Engineer: The target is a putative pterin-4-alpha-carbinolamine dehydratase from Streptosporangiales, possibly just one domain of it.

Its sequence is: MSDLLTPEQVAQFLQDVEGWDGGPERISRTVVVPEAELEDLIARVMEAADHIDHHPAVEREGDHVTFVNWTHSAGGVTVLDFELARQINAILAGADPSA

The starting design, a 70-residue minibinder, is: SPLSPEEEELYRYLEELFREDPGAFFSLLKYAMLNSKDPVARRVRRILMAVFRANPEEYYRRKREEEARQ

Computed backbone of the complex, before any changes:
């Protein structure tokens, strides 16, 4: 059975993760942070990702960073991509991503 | 954070579910996350993720084996 979320499930999950957008192939969020804080933000995100062995792609341009989530082994978006999105949002809000 | 005794019992049950039926495990995770306004569902999600974090490589190993048989 496929781990992939349906387009309808992706749309429903996107309502629950502030700032994320996309579809069944990938989801992403772009944030603006001071360049001096960017490396620390990415490090905290990658630490959380290490704990679940599930990592975003990171795209950087000046003070913009885009996190892109999809599950390579499934060929699209799974529930783990939304859990990662939830944890990234917790980090951005100064909260504990494992909560 | 340490789990309560009730959460420890749930953890062990979900750990067994993860080993025996990973599809059901991830269906439950999906359901818990879709009901994120319910504090019970948030607690269940947290415990499911604790189980997954303890052994994520087991899931990916099984997926690779499944694909290799295809």
């Amino acid at each position: 059975m496929s781990d992939l979320l349906t387009p309808e499930q992706v749309a429903q999950f996107l309502q629950d993760v502030e700032g994320w957008d996309g579809g069944p192939e990938r989801i992403s969020r772009t944030v603006v942070v001071p360049e001096a804080e960017l490396e620390d933000l990415i490090a905290r995100v990658m630490e959380a990702a290490d704990h679940i062995d599930h990592h975003p792609a990171v795209e950087r341009e000046g003070d913009h960073v885009t996190f892109v989530n999809w599950t390579h082994s499934a060929g699209g978006v799974t529930v783990l991509d939304f859990e990662l999105a939830r944890q990234i949002n917790a980090i951005l809000a100064g909260a504990d991503p494992s909560a | 954070s340490p789990l309560s005794p009730e959460e420890e019992e749930l953890y062990r049950y979900l750990e067994e579910l993860f080993r025996e039926d990973p599809g059901a495990f991830f269906s439950l995770l999906k359901y818990a996350m879709l009901n994120s306004k319910d504090p019970v569902a948030r607690r269940v999600r947290r415990i499911l993720m604790a189980v997954f974090r303890a052994n994520p490589e087991e899931y990916y190993r099984r997926k690779r084996e499944e694909e290799a048989r295809q």

Where does it sit?

Analyst: On a mostly helical site, where the target's hydrophobic F13, I52, V79, L80 and F82 lie among charged residues such as D3, D53, E83 and R86. Every structure and binding outcome here is a model's prediction, not a measurement. Each step is compared with the template, the best design so far.

Engineer: The first step is L34V, in the binder's helix 2. Worth it?

Analyst: Probably not; binding is predicted to fall sharply. L34 rests against the target's Q12 and F13, and with valine no reliable pose emerges. The shorter, branched side chain may not reach them.

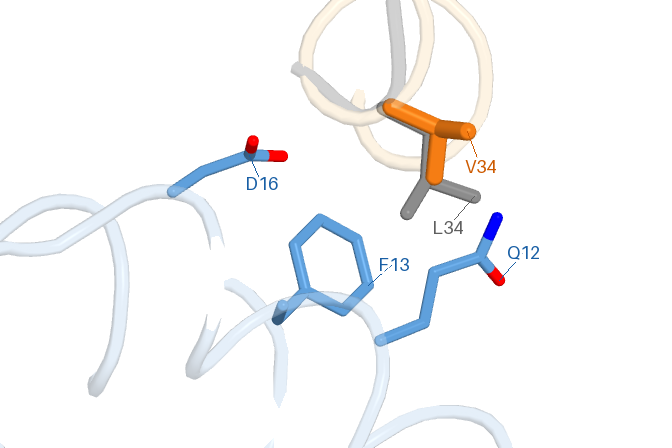
L34V near target Q12, F13 and D16, with old side chains gray, new ones orange and target residues blue. Here and below, any dashes link polar atoms that lie close in one sampled model; the description keeps to bonds found in a majority of the models.

Engineer: What's the effect of Y59E, in helix 4?

Analyst: Negative, and strongly so in the prediction. Y59 hydrogen-bonds to the target's D3, while the glutamate variant has no dependable placement. Putting one acid near another plausibly causes repulsion.

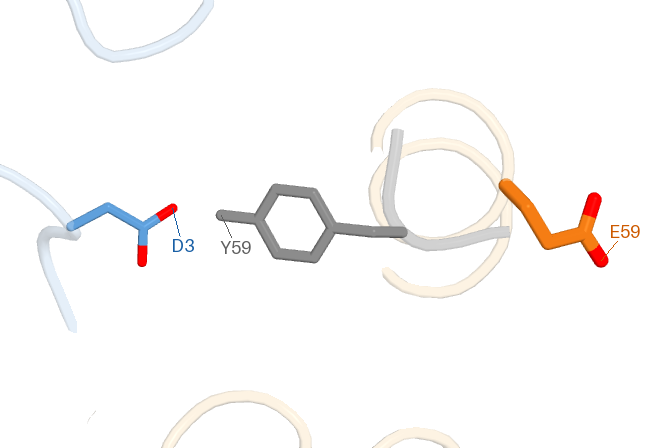
Y59E laid onto the template's pose, beside target D3.

Engineer: Would L34Y strengthen the binder's grip?

Analyst: No, the modelled grip is much weaker. Leucine's contacts with the target's Q12 and F13 give way to an uncertain pose. With both valine and tyrosine faring badly, this spot seems particular about size and shape.

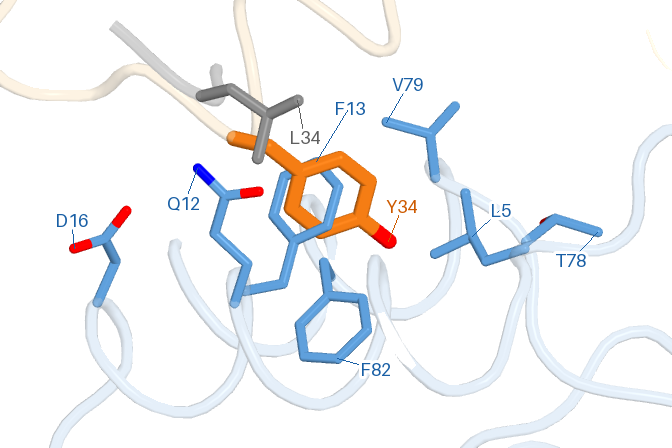
L34Y laid onto the template's pose, near target Q12, F13 and F82.

Engineer: What would you expect from Y59R with E67L?

Analyst: Expect stronger binding, probably. Both are in helix 4. R59 gives up tyrosine's bond to the target's D3 and only brushes H51, I52 and D53, while L67 lacks glutamate's faint touch on S73. The pose shifts, and the binder's P56 leaves D53. These contacts don't explain the gain, though a more positive binder may suit the acidic surface. Neither substitution can be credited alone, and both enter the template.

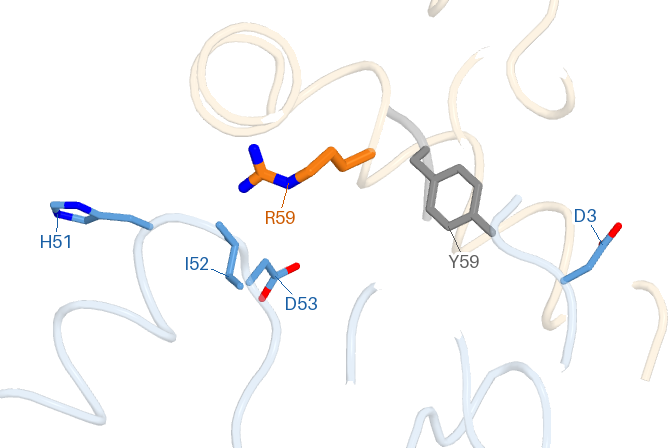
Y59R near target D3, H51, I52 and D53.

Engineer: With P22S and F52Q, does it bind more tightly or more loosely?

Analyst: Far more loosely, by prediction. In helix 3, F52 lies against the target's I52 and L80; glutamine trades that for a hydrogen bond to the I52 backbone. S22, in helix 2, grazes the target's M1, where proline had no lasting contact. The binder's M33 gains V79 and R59 forms a salt bridge with D53, but R53 loses I52. Lost hydrophobic packing is a likely cause, though P22S may contribute.

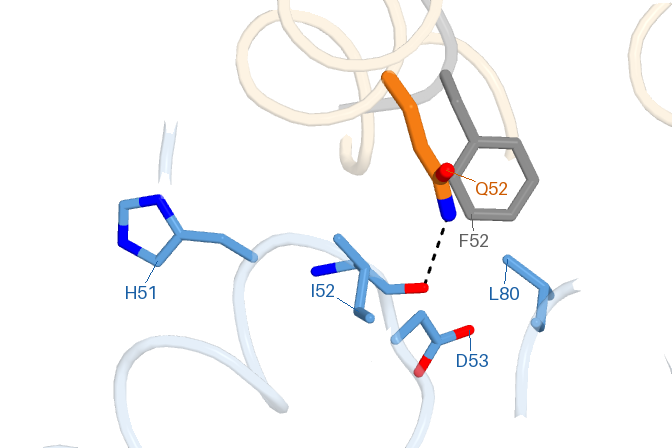
F52Q near target I52, D53 and L80.

Engineer: Does it bind better with R45L and M49Y?

Analyst: No, it is predicted to be much worse. Both are in helix 3. R45 forms a salt bridge with the target's E83, hydrogen-bonds to the A99 backbone and lies against R86 despite their like charges. M49 touches I52 and E83. Leucine cannot make those polar bonds, tyrosine may crowd its neighbors, and the model cannot place the variant with confidence.

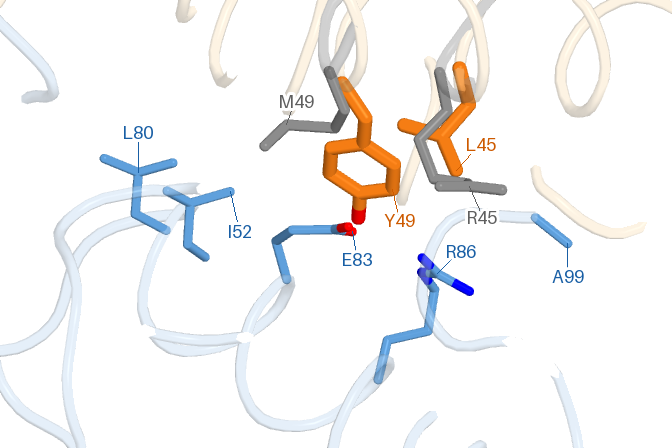
R45L and M49Y laid onto the template's pose, near target I52, E83, R86 and A99.

Engineer: I'm thinking about K30Y with F52M. Worth it?

Analyst: Probably not; a large drop in binding is predicted. K30, in helix 2, lies along the target's L5, F13 and V79. Tyrosine keeps L5 and F13 and hydrogen-bonds to Q9, but leaves V79, which the binder's M33 picks up. M52 keeps the target's L80 but loses I52. The binder's L34 also loses F13, and R53 loses I52. The new bond apparently cannot offset the disturbed packing, whichever substitution is responsible.

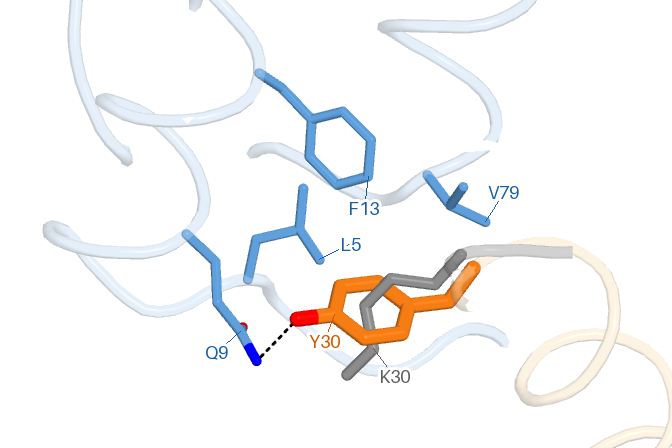
K30Y near target L5, Q9, F13 and V79.

Engineer: What does R53M do to binding?

Analyst: The predicted effect is negative. In helix 3, methionine meets the target's H51 and I52 just as arginine does, so the contacts don't account for the loss. Arginine's charge or polar tip may help near the target's acidic residues.

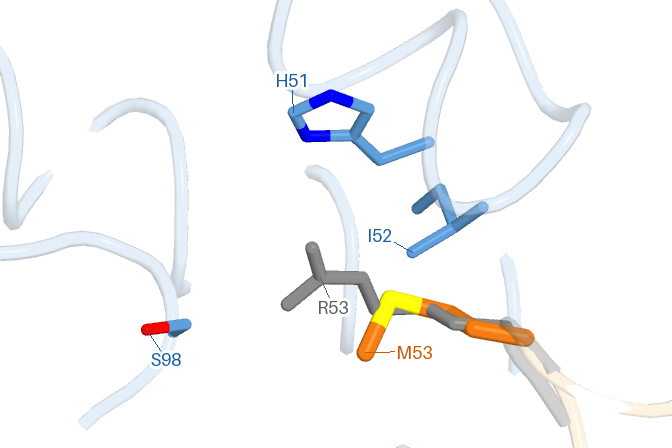
R53M near target H51, I52 and S98.

Engineer: Would F26N strengthen the grip?

Analyst: No, it greatly weakens the computed grip. F26, in helix 2, covers the target's L80, whereas asparagine merely skims M1 and D3. A small polar group is probably a poor substitute for a ring against leucine.

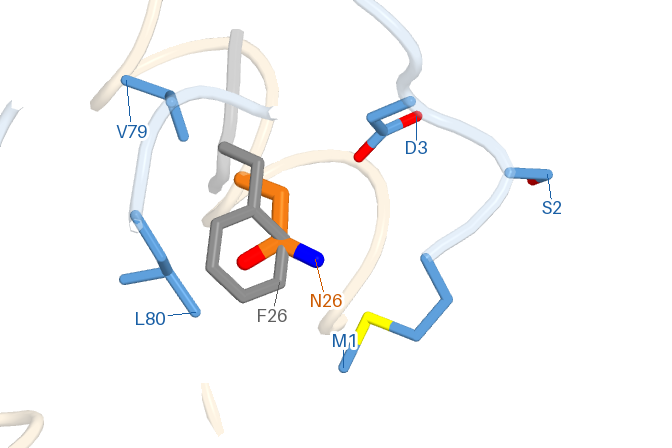
F26N near target M1, D3 and L80.

Engineer: What should I expect from M33I?

Analyst: Expect much weaker binding, likely. M33 reaches from helix 2 to the target's F13, F82 and E83, and isoleucine leaves the pose unresolved. Both are hydrophobic, so methionine's length and flexibility seem to matter.

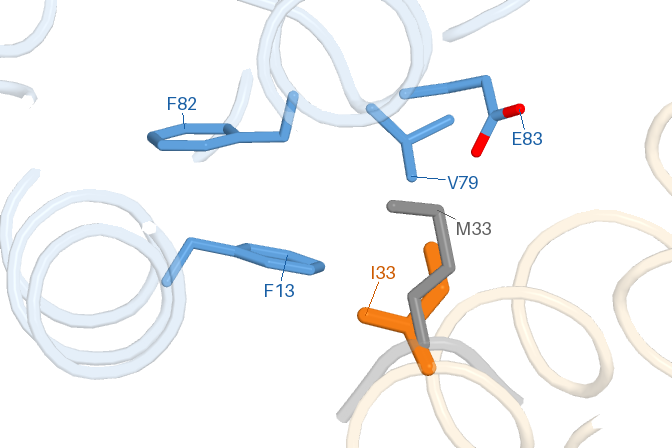
M33I laid onto the template's pose, near target F13, F82 and E83.

Engineer: Is R45A with M49Y tighter or looser than the template?

Analyst: Much looser, the model suggests, and without a credible pose. Alanine cannot replace arginine's bonds to the target's E83 and A99, and tyrosine again displaces the methionine that meets I52 and E83. The two effects can't be separated.

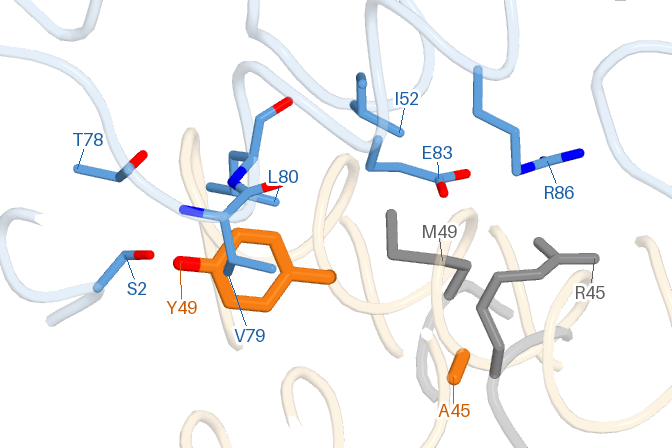
R45A and M49Y laid onto the template's pose, near target I52, E83 and R86.

Engineer: Does it bind better with R45L alone?

Analyst: No, far worse in the prediction, again with no settled pose. This substitution suffices for a large loss, so the earlier pairs say little about M49Y. Arginine's bonds to the target's E83 and A99 seem to outweigh any repulsion from R86.

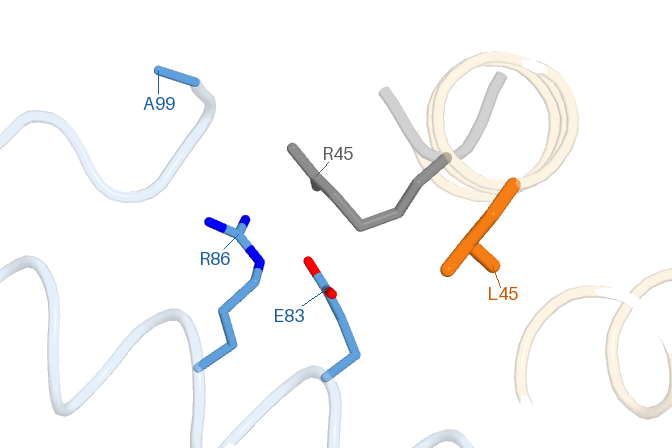
R45L near target E83, R86 and A99.

Engineer: Is R62L, in helix 4, worth making?

Analyst: Probably, yes. A gain in binding is predicted. R62 has no stable contact with the target, and leucine only grazes M1, which is too little to explain much. Leucine may suit that nonpolar neighbor or help the helix settle. R62L joins Y59R and E67L in the template.

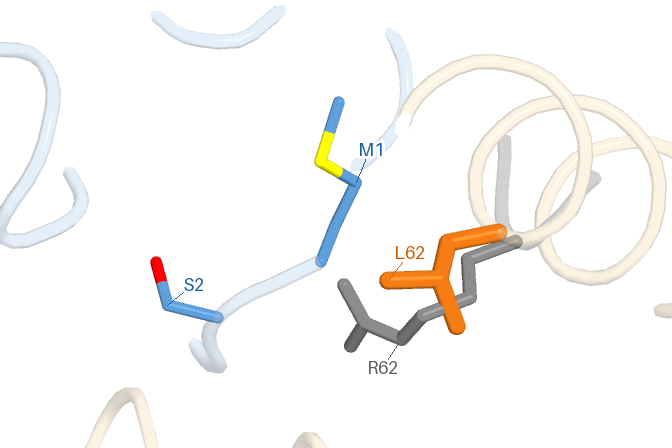
R62L near target M1 and S2.

Engineer: And the effect of M33N with R53S?

Analyst: Negative; the predicted loss is large, and the placement is unclear. In this template M33 meets the target's F13, F82 and E83, and R53 meets H51, I52 and S98. Both replacements are short and polar, so either could leave a gap.

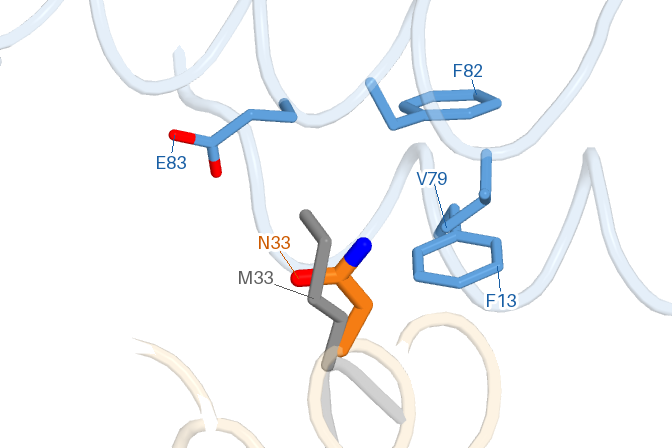
M33N laid onto the template's pose, near target F13, F82 and E83.

Engineer: Would R53H tighten the grip?

Analyst: No, predicted binding stays roughly where it is. Histidine loses the target's I52 and S98 but stays against H51 and hydrogen-bonds to its backbone. The binder's M49 gains L80, L67 gains S73, and Q70 bonds to the H72 backbone. These gains may balance the losses, and a sizeable polar side chain seems to suit this position better than methionine. The template keeps R53.

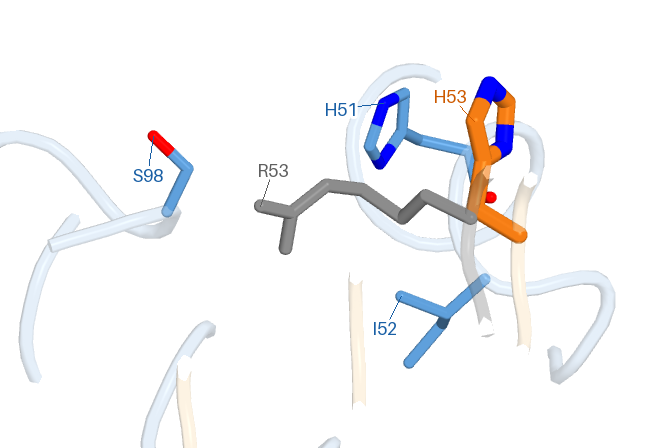
R53H near target H51, I52 and S98.

Engineer: What would you expect with M33F and F52I?

Analyst: Expect far weaker binding, most likely. F33 keeps methionine's partners, the target's F13, F82 and E83, and adds V79, but the binder's L34 loses Q12. Isoleucine at binder position 52 holds the target's I52 and drops L80. The binder's R59 and K63 gain backbone bonds to I52 and D53. Crowding at 33 or thinner packing at 52 could outweigh these additions.

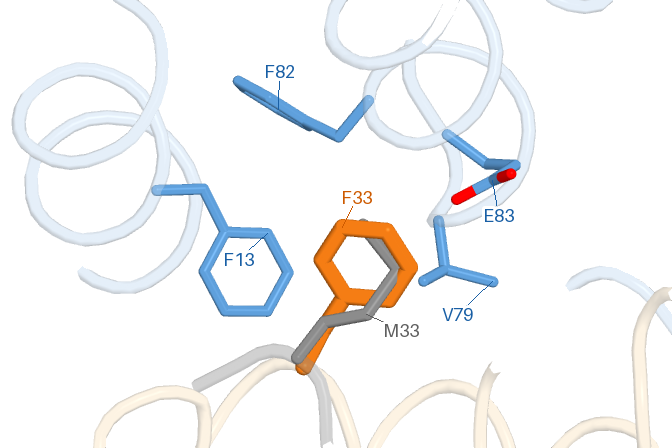
M33F near target F13, V79, F82 and E83.

Engineer: Do L29Y and L62Y make it bind more tightly or more loosely?

Analyst: Much more loosely, as modelled. In helix 2, Y29 keeps leucine's contact with the target's V79 and adds a hydrogen bond to E83, while the binder's M33 loses E83. Y62 swaps a light touch on M1 for a bond to D3. The binder's K63, L67 and R69 also gain D53, S73 and M1, respectively. So many gains leave the loss unexplained, although Y29 may intrude on M33.

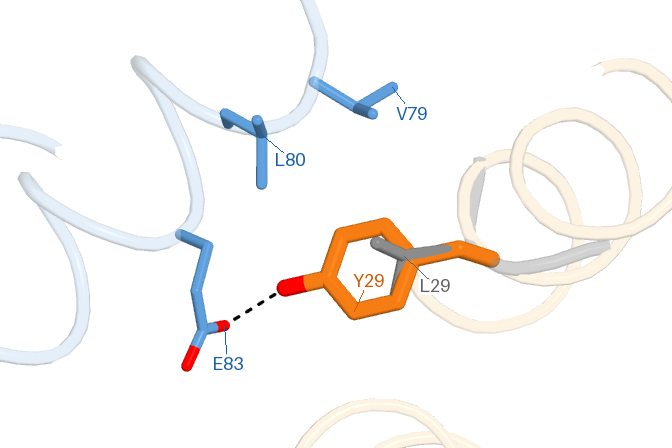
L29Y near target V79, L80 and E83.

Engineer: Is binding better with K30E and R45M?

Analyst: No, it is predicted to be far worse, with no trustworthy pose. Glutamate puts a shorter, acidic chain where lysine lies along the target's L5, F13 and V79, and methionine cannot form arginine's salt bridge with E83. The latter fits the R45L result, but K30E's share is unknown.

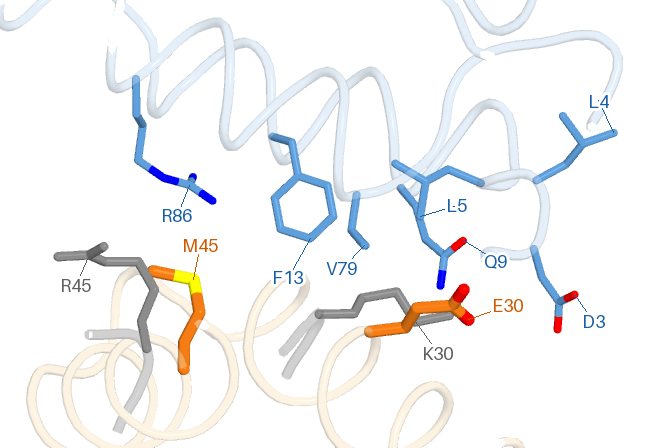
K30E and R45M near target L5, F13, V79 and R86.

Engineer: Which design comes out best overall?

Analyst: The one carrying Y59R, R62L and E67L, all in helix 4. It is predicted to bind far better than the start, with a confidently modelled interface. The contacts of helices 2 and 3 are retained, the binder's E66 meets the target's M1, and both E66 and Q70 hydrogen-bond to S73.

Its sequence is: SPLSPEEEELYRYLEELFREDPGAFFSLLKYAMLNSKDPVARRVRRILMAVFRANPEERYRLKREELARQ

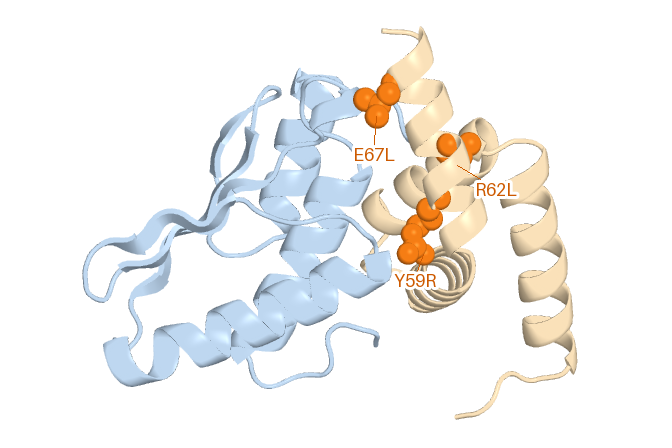
The final complex, with the target pale blue, the binder pale orange and side chains that differ from the start as orange spheres.

Engineer: So what does this target want from a binder?

Analyst: The predictions favor closely fitted hydrophobic side chains on helix 2: F26 against the target's L80, flexible M33 against F13 and F82, and L34 against Q12 and F13. On helix 3 they favor R45 paired with the target's E83, and arginine or histidine at 53 beside H51. The binder's L29, K30, M49 and F52 complete the packing and look worth keeping, though they change only in pairs.

The room for predicted improvement lies at the edge, on helix 4, with leucine at 62 and the combination of R59 and L67. The predictions argue against an acid at 59, a nonpolar residue at 45, reshaping the hydrophobic core of the interface, or trading its packing for extra hydrogen bonds.